# Nanobody design against a Solibacillus nucleotide modification associated domain-containing protein

Target sequence: MQINPMRIQEQTDDLAQLLAKKNADYGNSFEEQFNEYGLTCVLIRLDDKLRRLKNLNKNEAQVNESIADTLQDIAGYAILASILTENENR

Starting nanobody, numbered sequentially along the chain: QVQLQESGGGLVQAGGSLRLSCAASAALSSDSMMGWYRQAPGKERAAAAAATSSGRTIAADSVKGRFTISRDNAKNTVYLQMNSLKPEDTAVYYCAAFDGDIFPNRYWGQGTQVTVSS

A model of the two together, with the target as the first chain:
Amino acid sequence: MQINPMRIQEQTDDLAQLLAKKNADYGNSFEEQFNEYGLTCVLIRLDDKLRRLKNLNKNEAQVNESIADTLQDIAGYAILASILTENENR
Amino acid sequence: QVQLQESGGGLVQAGGSLRLSCAASAALSSDSMMGWYRQAPGKERAAAAAATSSGRTIAADSVKGRFTISRDNAKNTVYLQMNSLKPEDTAVYYCAAFDGDIFPNRYWGQGTQVTVSS
């Protein structure tokens, strides 16, 4: 089966490495923007990504890599925003 | 290397209006944001409003309902319409651009003075 513990681990490791490298390269600009505009800056970007995903799915004119790239962006935003919002009961 | 040029600042009486413009020297990505910050005397620079290329907007609570941000992607320009101005809106207003997605590059303009007299 394509979804299995090893494949899940590989995808999360790849994303973690990408986010860590970009954070180092861009001087934590995600956190700076979040502190200045609040969670709303994440919400408007996620809304744009979701709209793009719906369009790609409806039109079937794009290759699967565009859908995968958009899903990875959504996952990246969610991980970084989760870190900054600090879940309760910690 | 994007350069930003603000215009439209000046002196205005309380209750009045001003419209700020900021032009970018080159087209920004479709994932970009452009916005306005302000720095009042003796205070830290604070976000006022921002807009995405898709037309989504954010406004700080202190200016919500009074300031309207808009963006003309064809001209690489963002506008800030400031209505019902108050003396506490007196500040240097800086244009900013965020070119990129999750970790954008940030560019600053030189600033334009807005002074609201009572």

All structures and outcomes here are computed predictions, untested by experiment.

## Round 1

With binder aspartate 31 to glutamine and isoleucine 102 to serine, predicted affinity fell below the starting design's. Asp31 had formed a salt bridge with target Lys49, and Ile102 had rested against target Phe30, Gly76 and Tyr77. The variant could not be placed reliably, leaving the cause open.

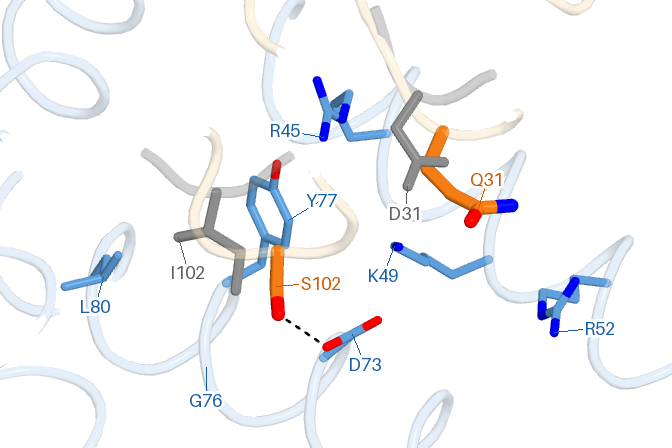
Binder Gln31 and Ser102 near target Lys49 and Tyr77, with old side chains gray, new ones orange and target residues blue. Dashes in these pictures mark polar contacts in a single prediction; the text follows the consensus of the predictions, so the two can differ.

## Round 2

Aspartate 101 to arginine plus proline 104 to phenylalanine, against the starting design: the predicted advantage went to the variant. In CDR3, Asp101 had paired with target Lys49 but sat near the like-charged Asp73; Arg101 formed a salt bridge with that aspartate instead. Phe104 kept proline's backbone hydrogen bond to target Ser29 and added packing against Ser29, Gln33 and Arg45. Either change could have helped, and both were kept.

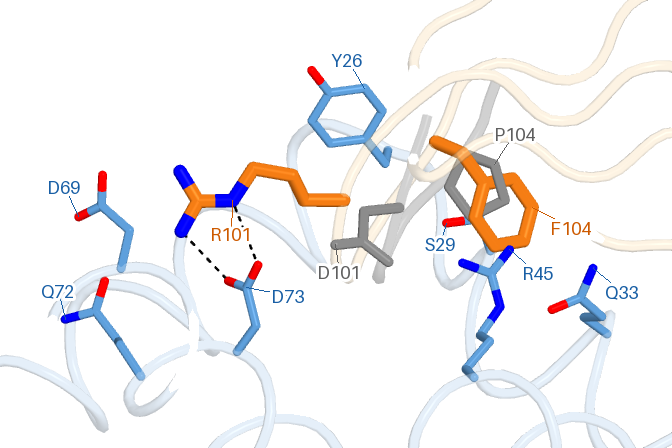
Binder Arg101 and Phe104 with target Ser29, Gln33, Arg45 and Asp73.

## Round 3

Isoleucine 58 to valine, phenylalanine 98 to glutamate and isoleucine 102 to glycine sent modelled binding up. Phe98 had only grazed the target, whereas Glu98 hydrogen-bonded to its Gln33 and paired with its Arg45. In CDR2, Val58 still lay against target Tyr37, Thr40 and Ile44 but lost Cys41. Gly102 gave up most of isoleucine's packing.

The binder also shifted, bringing Phe104 against target Lys22, Asn23, Tyr26, Asn28 and Phe30. The new charge pair and this repositioning were both plausible contributors. All three swaps joined the best design so far.

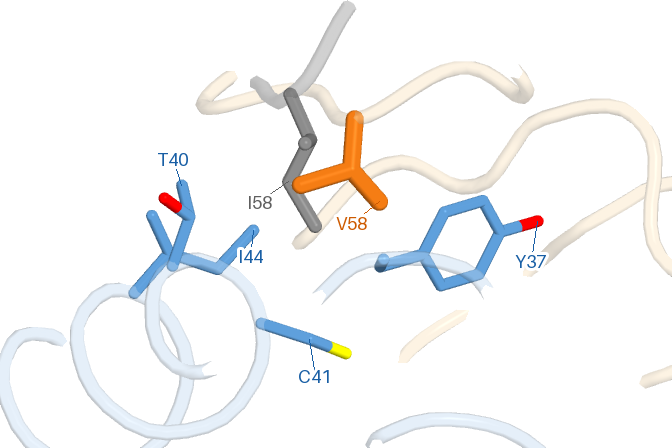
Isoleucine 58 to valine beside target Tyr37, Thr40, Cys41 and Ile44.

## Round 4

The mutant with serine 30 to phenylalanine and alanine 50 to proline was predicted to be strongly affinity-reducing. Ser30 had hydrogen-bonded to target Arg52, and Ala50 had touched target Tyr37. No dependable arrangement emerged. Phenylalanine cannot make serine's side-chain hydrogen bond, and proline may have distorted the strand at the start of CDR2.

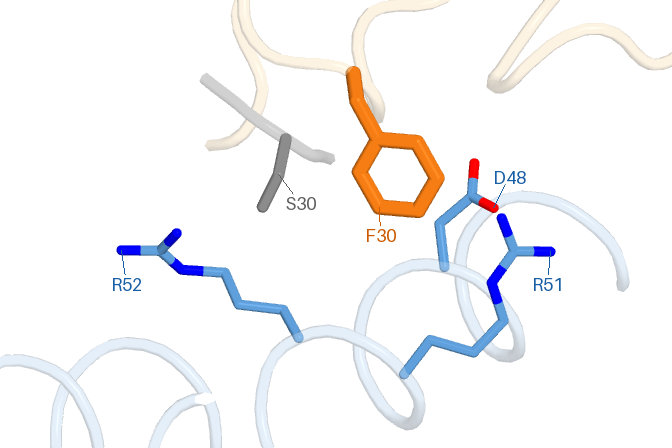
Serine 30 to phenylalanine near target Asp48, Arg51 and Arg52.

## Round 5

When alanine 50 to tyrosine, serine 54 to aspartate and phenylalanine 104 to isoleucine were introduced, computed binding declined. Tyr50 reached beyond target Tyr37 to Gln33 and Ile44, and Asp54 traded hydrogen bonds with target Asp48 for a salt bridge with Arg51. Ile104 met only target Leu18 and Lys22. Losing the ring's broad packing may have outweighed the gains.

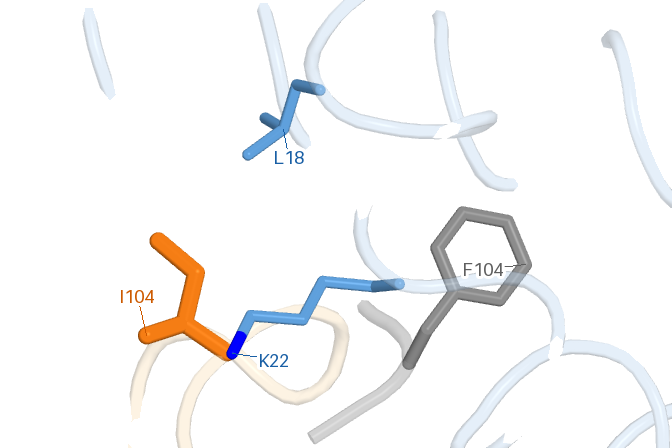
Phenylalanine 104 to isoleucine near target Leu18 and Lys22, with the old binder overlaid on the new pose.

## Round 6

Given aspartate 31 to glutamine, threonine 52 to aspartate and valine 58 to tyrosine, the variant was expected to bind far more weakly than the best design so far. Its placement was uncertain. Thr52 and Val58 had both leaned on target Ile44, so a charge and a bulky ring may have suited that nonpolar patch poorly.

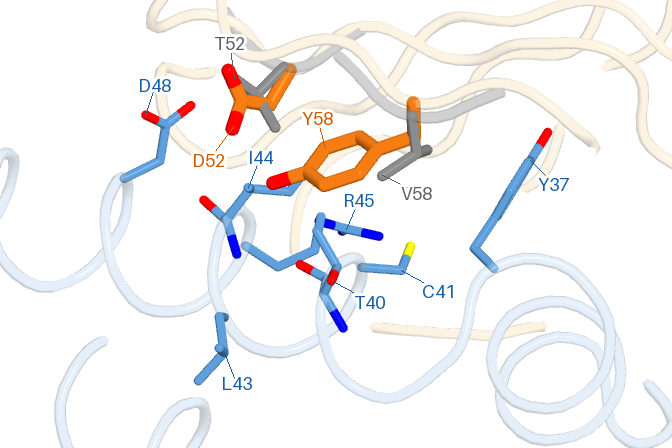
Binder Asp52 and Tyr58 near target Tyr37, Ile44 and Asp48, with the variant overlaid on the earlier pose.

## Round 7

With aspartate 31 to glutamine and aspartate 99 to glutamine, predicted affinity decreased sharply. Asp31 had contacted target Asp48, Lys49 and Arg52, while Gln31 made no lasting contact. Position 99 made none before or after. That pointed toward position 31, though an indirect effect on CDR3 remained possible.

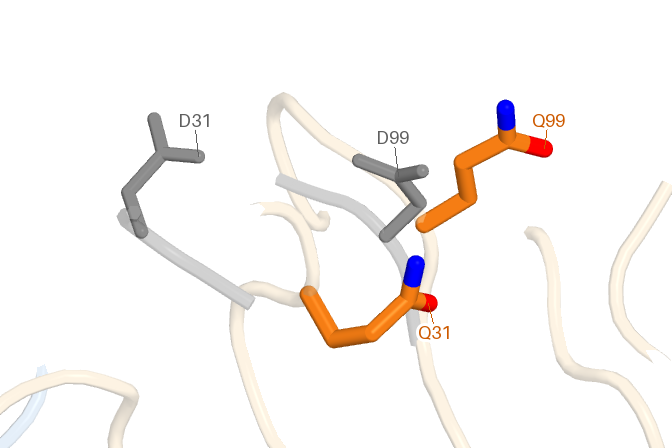
Binder Gln31 and Gln99, with the old binder overlaid on the new pose and no target residue close enough to draw.

## Round 8

Arginine 56 to asparagine plus arginine 101 to asparagine, against the best design so far: the latter held a large predicted advantage. Asn56 stayed against target Ile44, but the salt bridge to Asp47 became a neutral hydrogen bond. Position 101 went from brushing target Asp73 to brushing Lys22. Removing positive charge near these acids probably hurt, and neighboring CDR2 backbone bonds to target Asp48 also vanished.

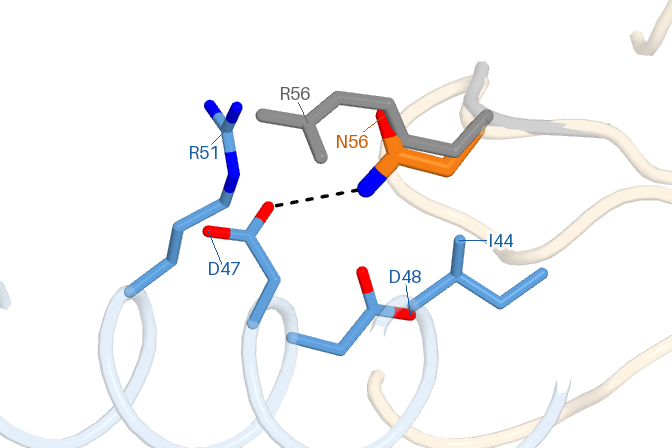
Arginine 56 to asparagine with target Ile44, Asp47, Asp48 and Arg51.

## Round 9

Glutamate 98 to glycine and phenylalanine 104 to leucine sent modelled binding far down. Gly98 lost the hydrogen bond to target Gln33 and the salt bridge to Arg45. Leu104, though still hydrophobic, touched only target Tyr26 and Ser29. Either loss could have accounted for the drop.

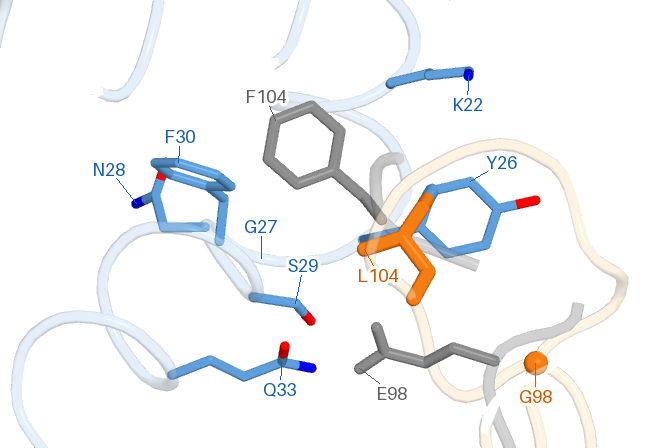
Binder Gly98 and Leu104 with target Tyr26, Ser29, Phe30 and Gln33.

## Round 10

The mutant with alanine 50 to valine and threonine 52 to arginine was classed as strongly affinity-reducing in the prediction. The original small residues had sat against target Tyr37 and Ile44, respectively. Larger ones may have crowded this surface, but without a trustworthy complex that remained conjecture.

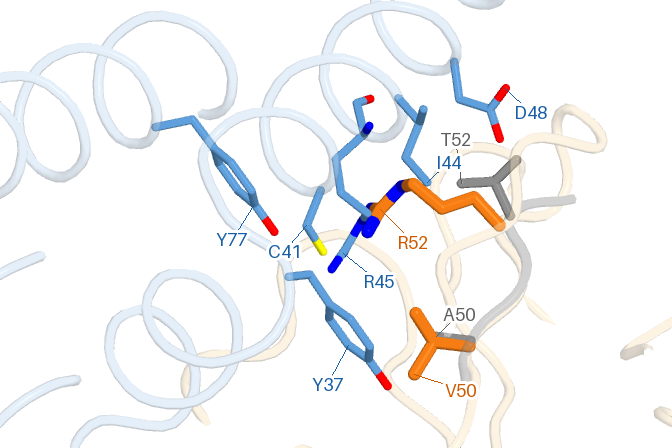
Binder Val50 and Arg52 near target Tyr37, Ile44 and Arg45, with the variant overlaid on the earlier pose.

## Round 11

When serine 54 to glycine, glutamate 98 to aspartate and phenylalanine 104 to serine were introduced, computed binding declined steeply. Gly54 lost the hydrogen bonds to target Asp48. The shorter Asp98 still paired with target Arg45 but missed Gln33, and Ser104 retained only target Tyr26. Preserving the charge pair apparently could not offset these losses.

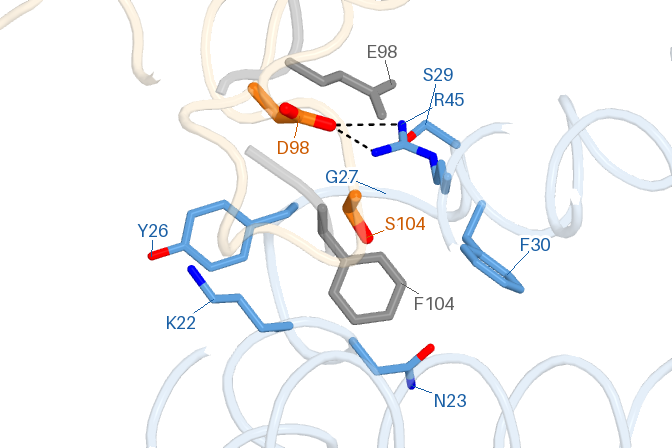
Binder Asp98 and Ser104 with target Lys22, Tyr26, Phe30 and Arg45.

## Round 12

Given alanine 59 to tryptophan and arginine 101 to glutamine, the variant was expected to fall short of the best design so far in binding. Trp59, like alanine, only skimmed target Tyr37. Gln101 exchanged a faint contact with target Asp73 for a hydrogen bond and packing with Asp69. The contacts did not explain the decline, though lost charge attraction was a possibility.

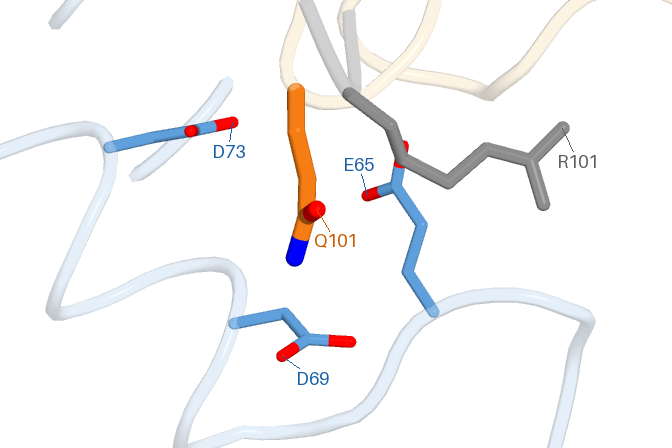
Arginine 101 to glutamine near target Glu65, Asp69 and Asp73.

## Round 13

With arginine 101 to aspartate and phenylalanine 104 to proline, predicted affinity dropped greatly. Asp101 made a backbone hydrogen bond to target Lys22 in place of the light contact with Asp73. Pro104 kept the backbone bond to target Ser29 but lost the ring's packing. This reversal of round 2 supported the original pair of swaps without separating their effects.

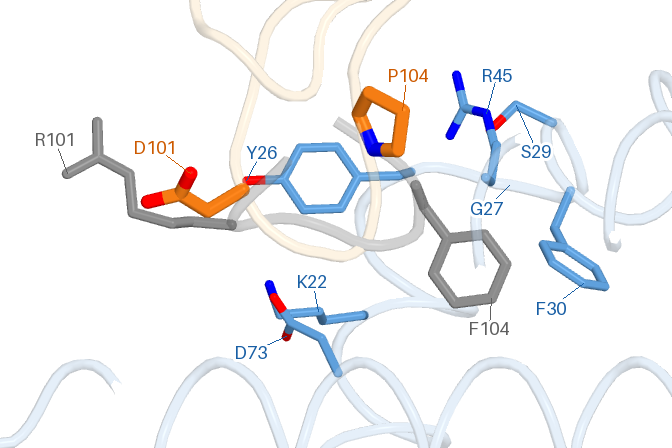
Binder Asp101 and Pro104 with target Lys22, Tyr26, Ser29 and Asp73.

## Round 14

Serine 54 to glycine plus phenylalanine 104 to glycine left the predicted binding advantage with the best design so far. Gly54 made backbone hydrogen bonds to target Asp48 and Arg51, while Gly104 kept only its backbone bond to target Ser29. Lost packing was a likely cost. Yet the decline was milder than in round 11, so side-chain size at 104 could not by itself explain the outcomes.

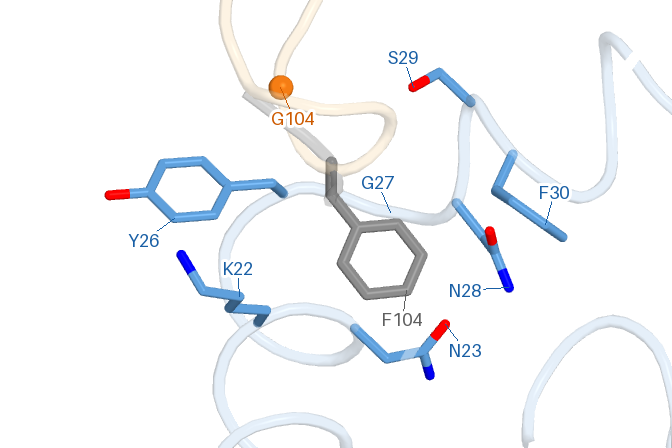
Phenylalanine 104 to glycine beside target Lys22, Asn23, Tyr26, Ser29 and Phe30.

## Round 15

Aspartate 31 to asparagine and serine 32 to aspartate, both in CDR1, sent modelled binding up. Asn31 gave up the salt bridge to target Lys49 and the packing around it, but escaped the like charge of Asp73 and made a backbone hydrogen bond to target Arg45. Asp32 had no stable contact, where serine had grazed target Asp48.

Elsewhere, binder Asp99 gained a salt bridge to target Lys22, and framework Arg45 gained one to target Glu32. The benefit may therefore have been indirect. The Lys49 bridge proved dispensable here, so its loss alone was a poor explanation for the Gln31 variants. Both swaps were carried forward.

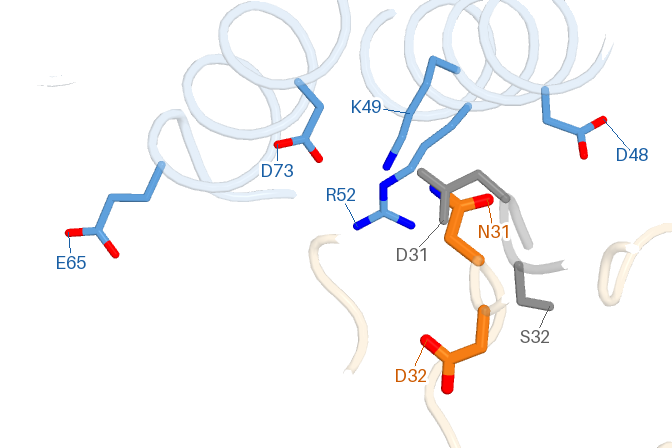
Binder Asn31 and Asp32 near target Asp48, Lys49, Arg52 and Asp73.

## Round 16

The mutant with serine 30 to alanine, valine 58 to alanine and phenylalanine 104 to aspartate was predicted to be strongly affinity-reducing. Position 30 remained marginal. Ala58 kept target Tyr37 but lost Thr40 and Ile44, and Asp104 kept target Lys22 and Tyr26 but lost Asn23, Asn28, Phe30 and Leu80. Thinner packing at both sites was the likely cause.

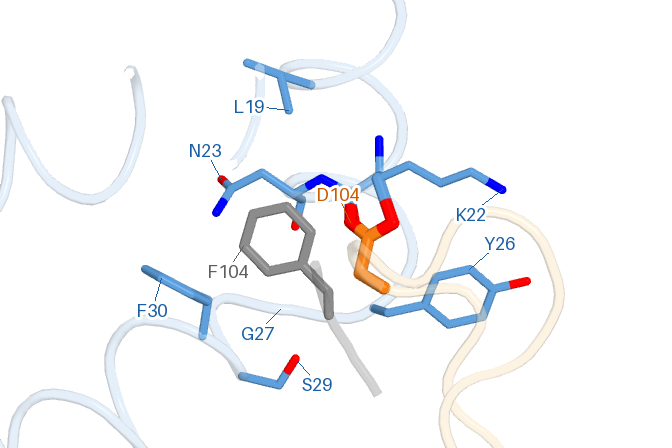
Phenylalanine 104 to aspartate with target Lys22, Asn23, Tyr26 and Phe30.

## Round 17

When arginine 56 to alanine and phenylalanine 104 to tyrosine were introduced, computed binding weakened greatly. Ala56 still touched target Ile44 but lost the salt bridges to Asp47 and Asp48. Tyr104 hydrogen-bonded to the backbone of target Leu19 while losing Asn28, Phe30 and Leu80. Its hydroxyl may have displaced the ring, although the missing arginine could equally have been responsible.

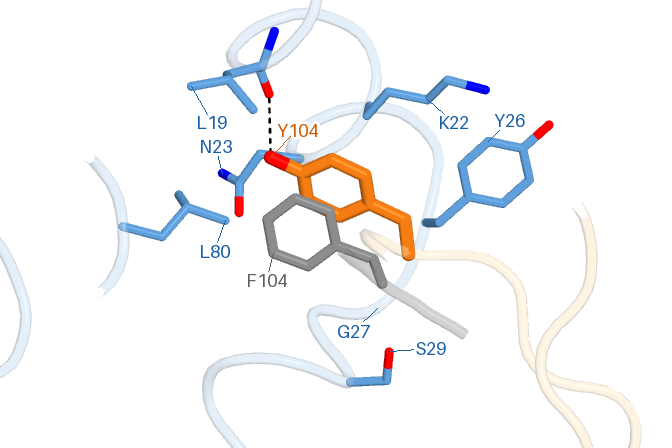
Phenylalanine 104 to tyrosine with target Leu19, Lys22, Tyr26 and Leu80.

## Round 18

Given arginine 56 to histidine, glutamate 98 to valine and phenylalanine 103 to aspartate, the variant was expected to fall far short of the best design so far in binding. No reliable pose was found. The swaps removed the charges paired with target Asp47, Asp48 and Arg45, and put an acid where Phe103 had nestled against target Leu19, Asp73, Gly76, Tyr77 and Leu80. Any of these could have mattered.

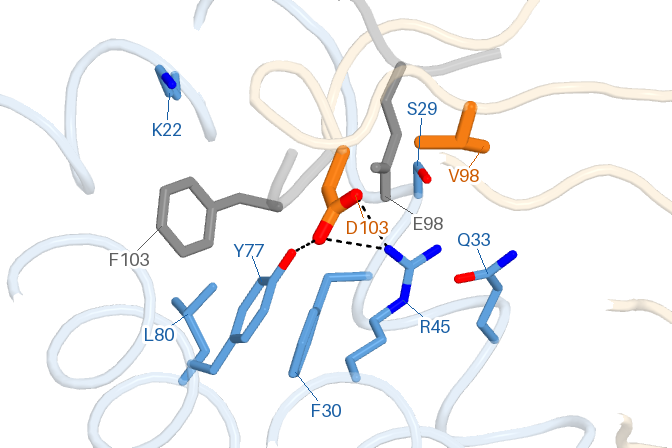
Binder Val98 and Asp103 with target Phe30, Arg45, Tyr77 and Leu80.

## The final design

The overall best came from round 15 and carried Asn31, Asp32, Val58, Glu98, Arg101, Gly102 and Phe104. It had a confidently modelled interface and was predicted to bind far better than the start.

Final sequence: QVQLQESGGGLVQAGGSLRLSCAASAALSSNDMMGWYRQAPGKERAAAAAATSSGRTVAADSVKGRFTISRDNAKNTVYLQMNSLKPEDTAVYYCAAEDGRGFFNRYWGQGTQVTVSS

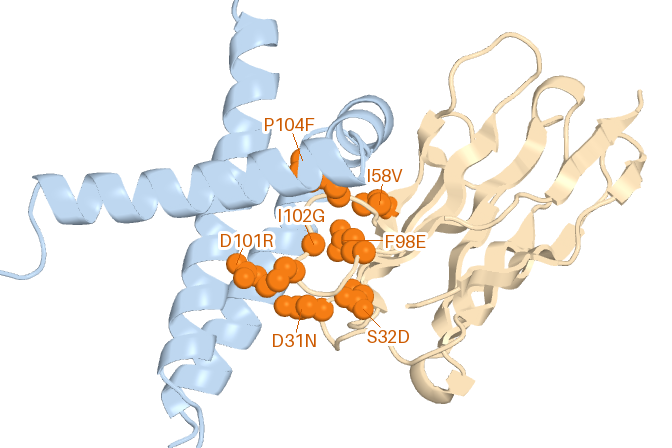
The whole final complex, with the target pale blue, the binder pale orange and side chains that differ from the start as orange spheres.

## What the predictions favor

Every round combined swaps, so these preferences are inferred. The predictions favored two aromatic anchors in CDR3: Phe103 against target Leu19, Tyr77 and Leu80, and Phe104 against target Lys22, Tyr26 and Phe30. Around target Tyr37, Thr40 and Ile44, they favored compact side chains, namely binder Ala50 and Val58.

Complementary charges surrounded this packing. Binder Arg56 paired with target Asp47 and Asp48, Arg101 with Asp69 and Asp73, Glu98 with Arg45, and Asp99 with Lys22. The small hydroxyl-bearing Thr52 and Ser54 hydrogen-bonded to target Asp48, and CDR1 did best with Asn31 alongside Asp32.

The changes to avoid, on these predictions, were replacing either phenylalanine, removing the charge at binder positions 56, 98 or 101, enlarging position 50, charging position 52, and placing glutamine at 31.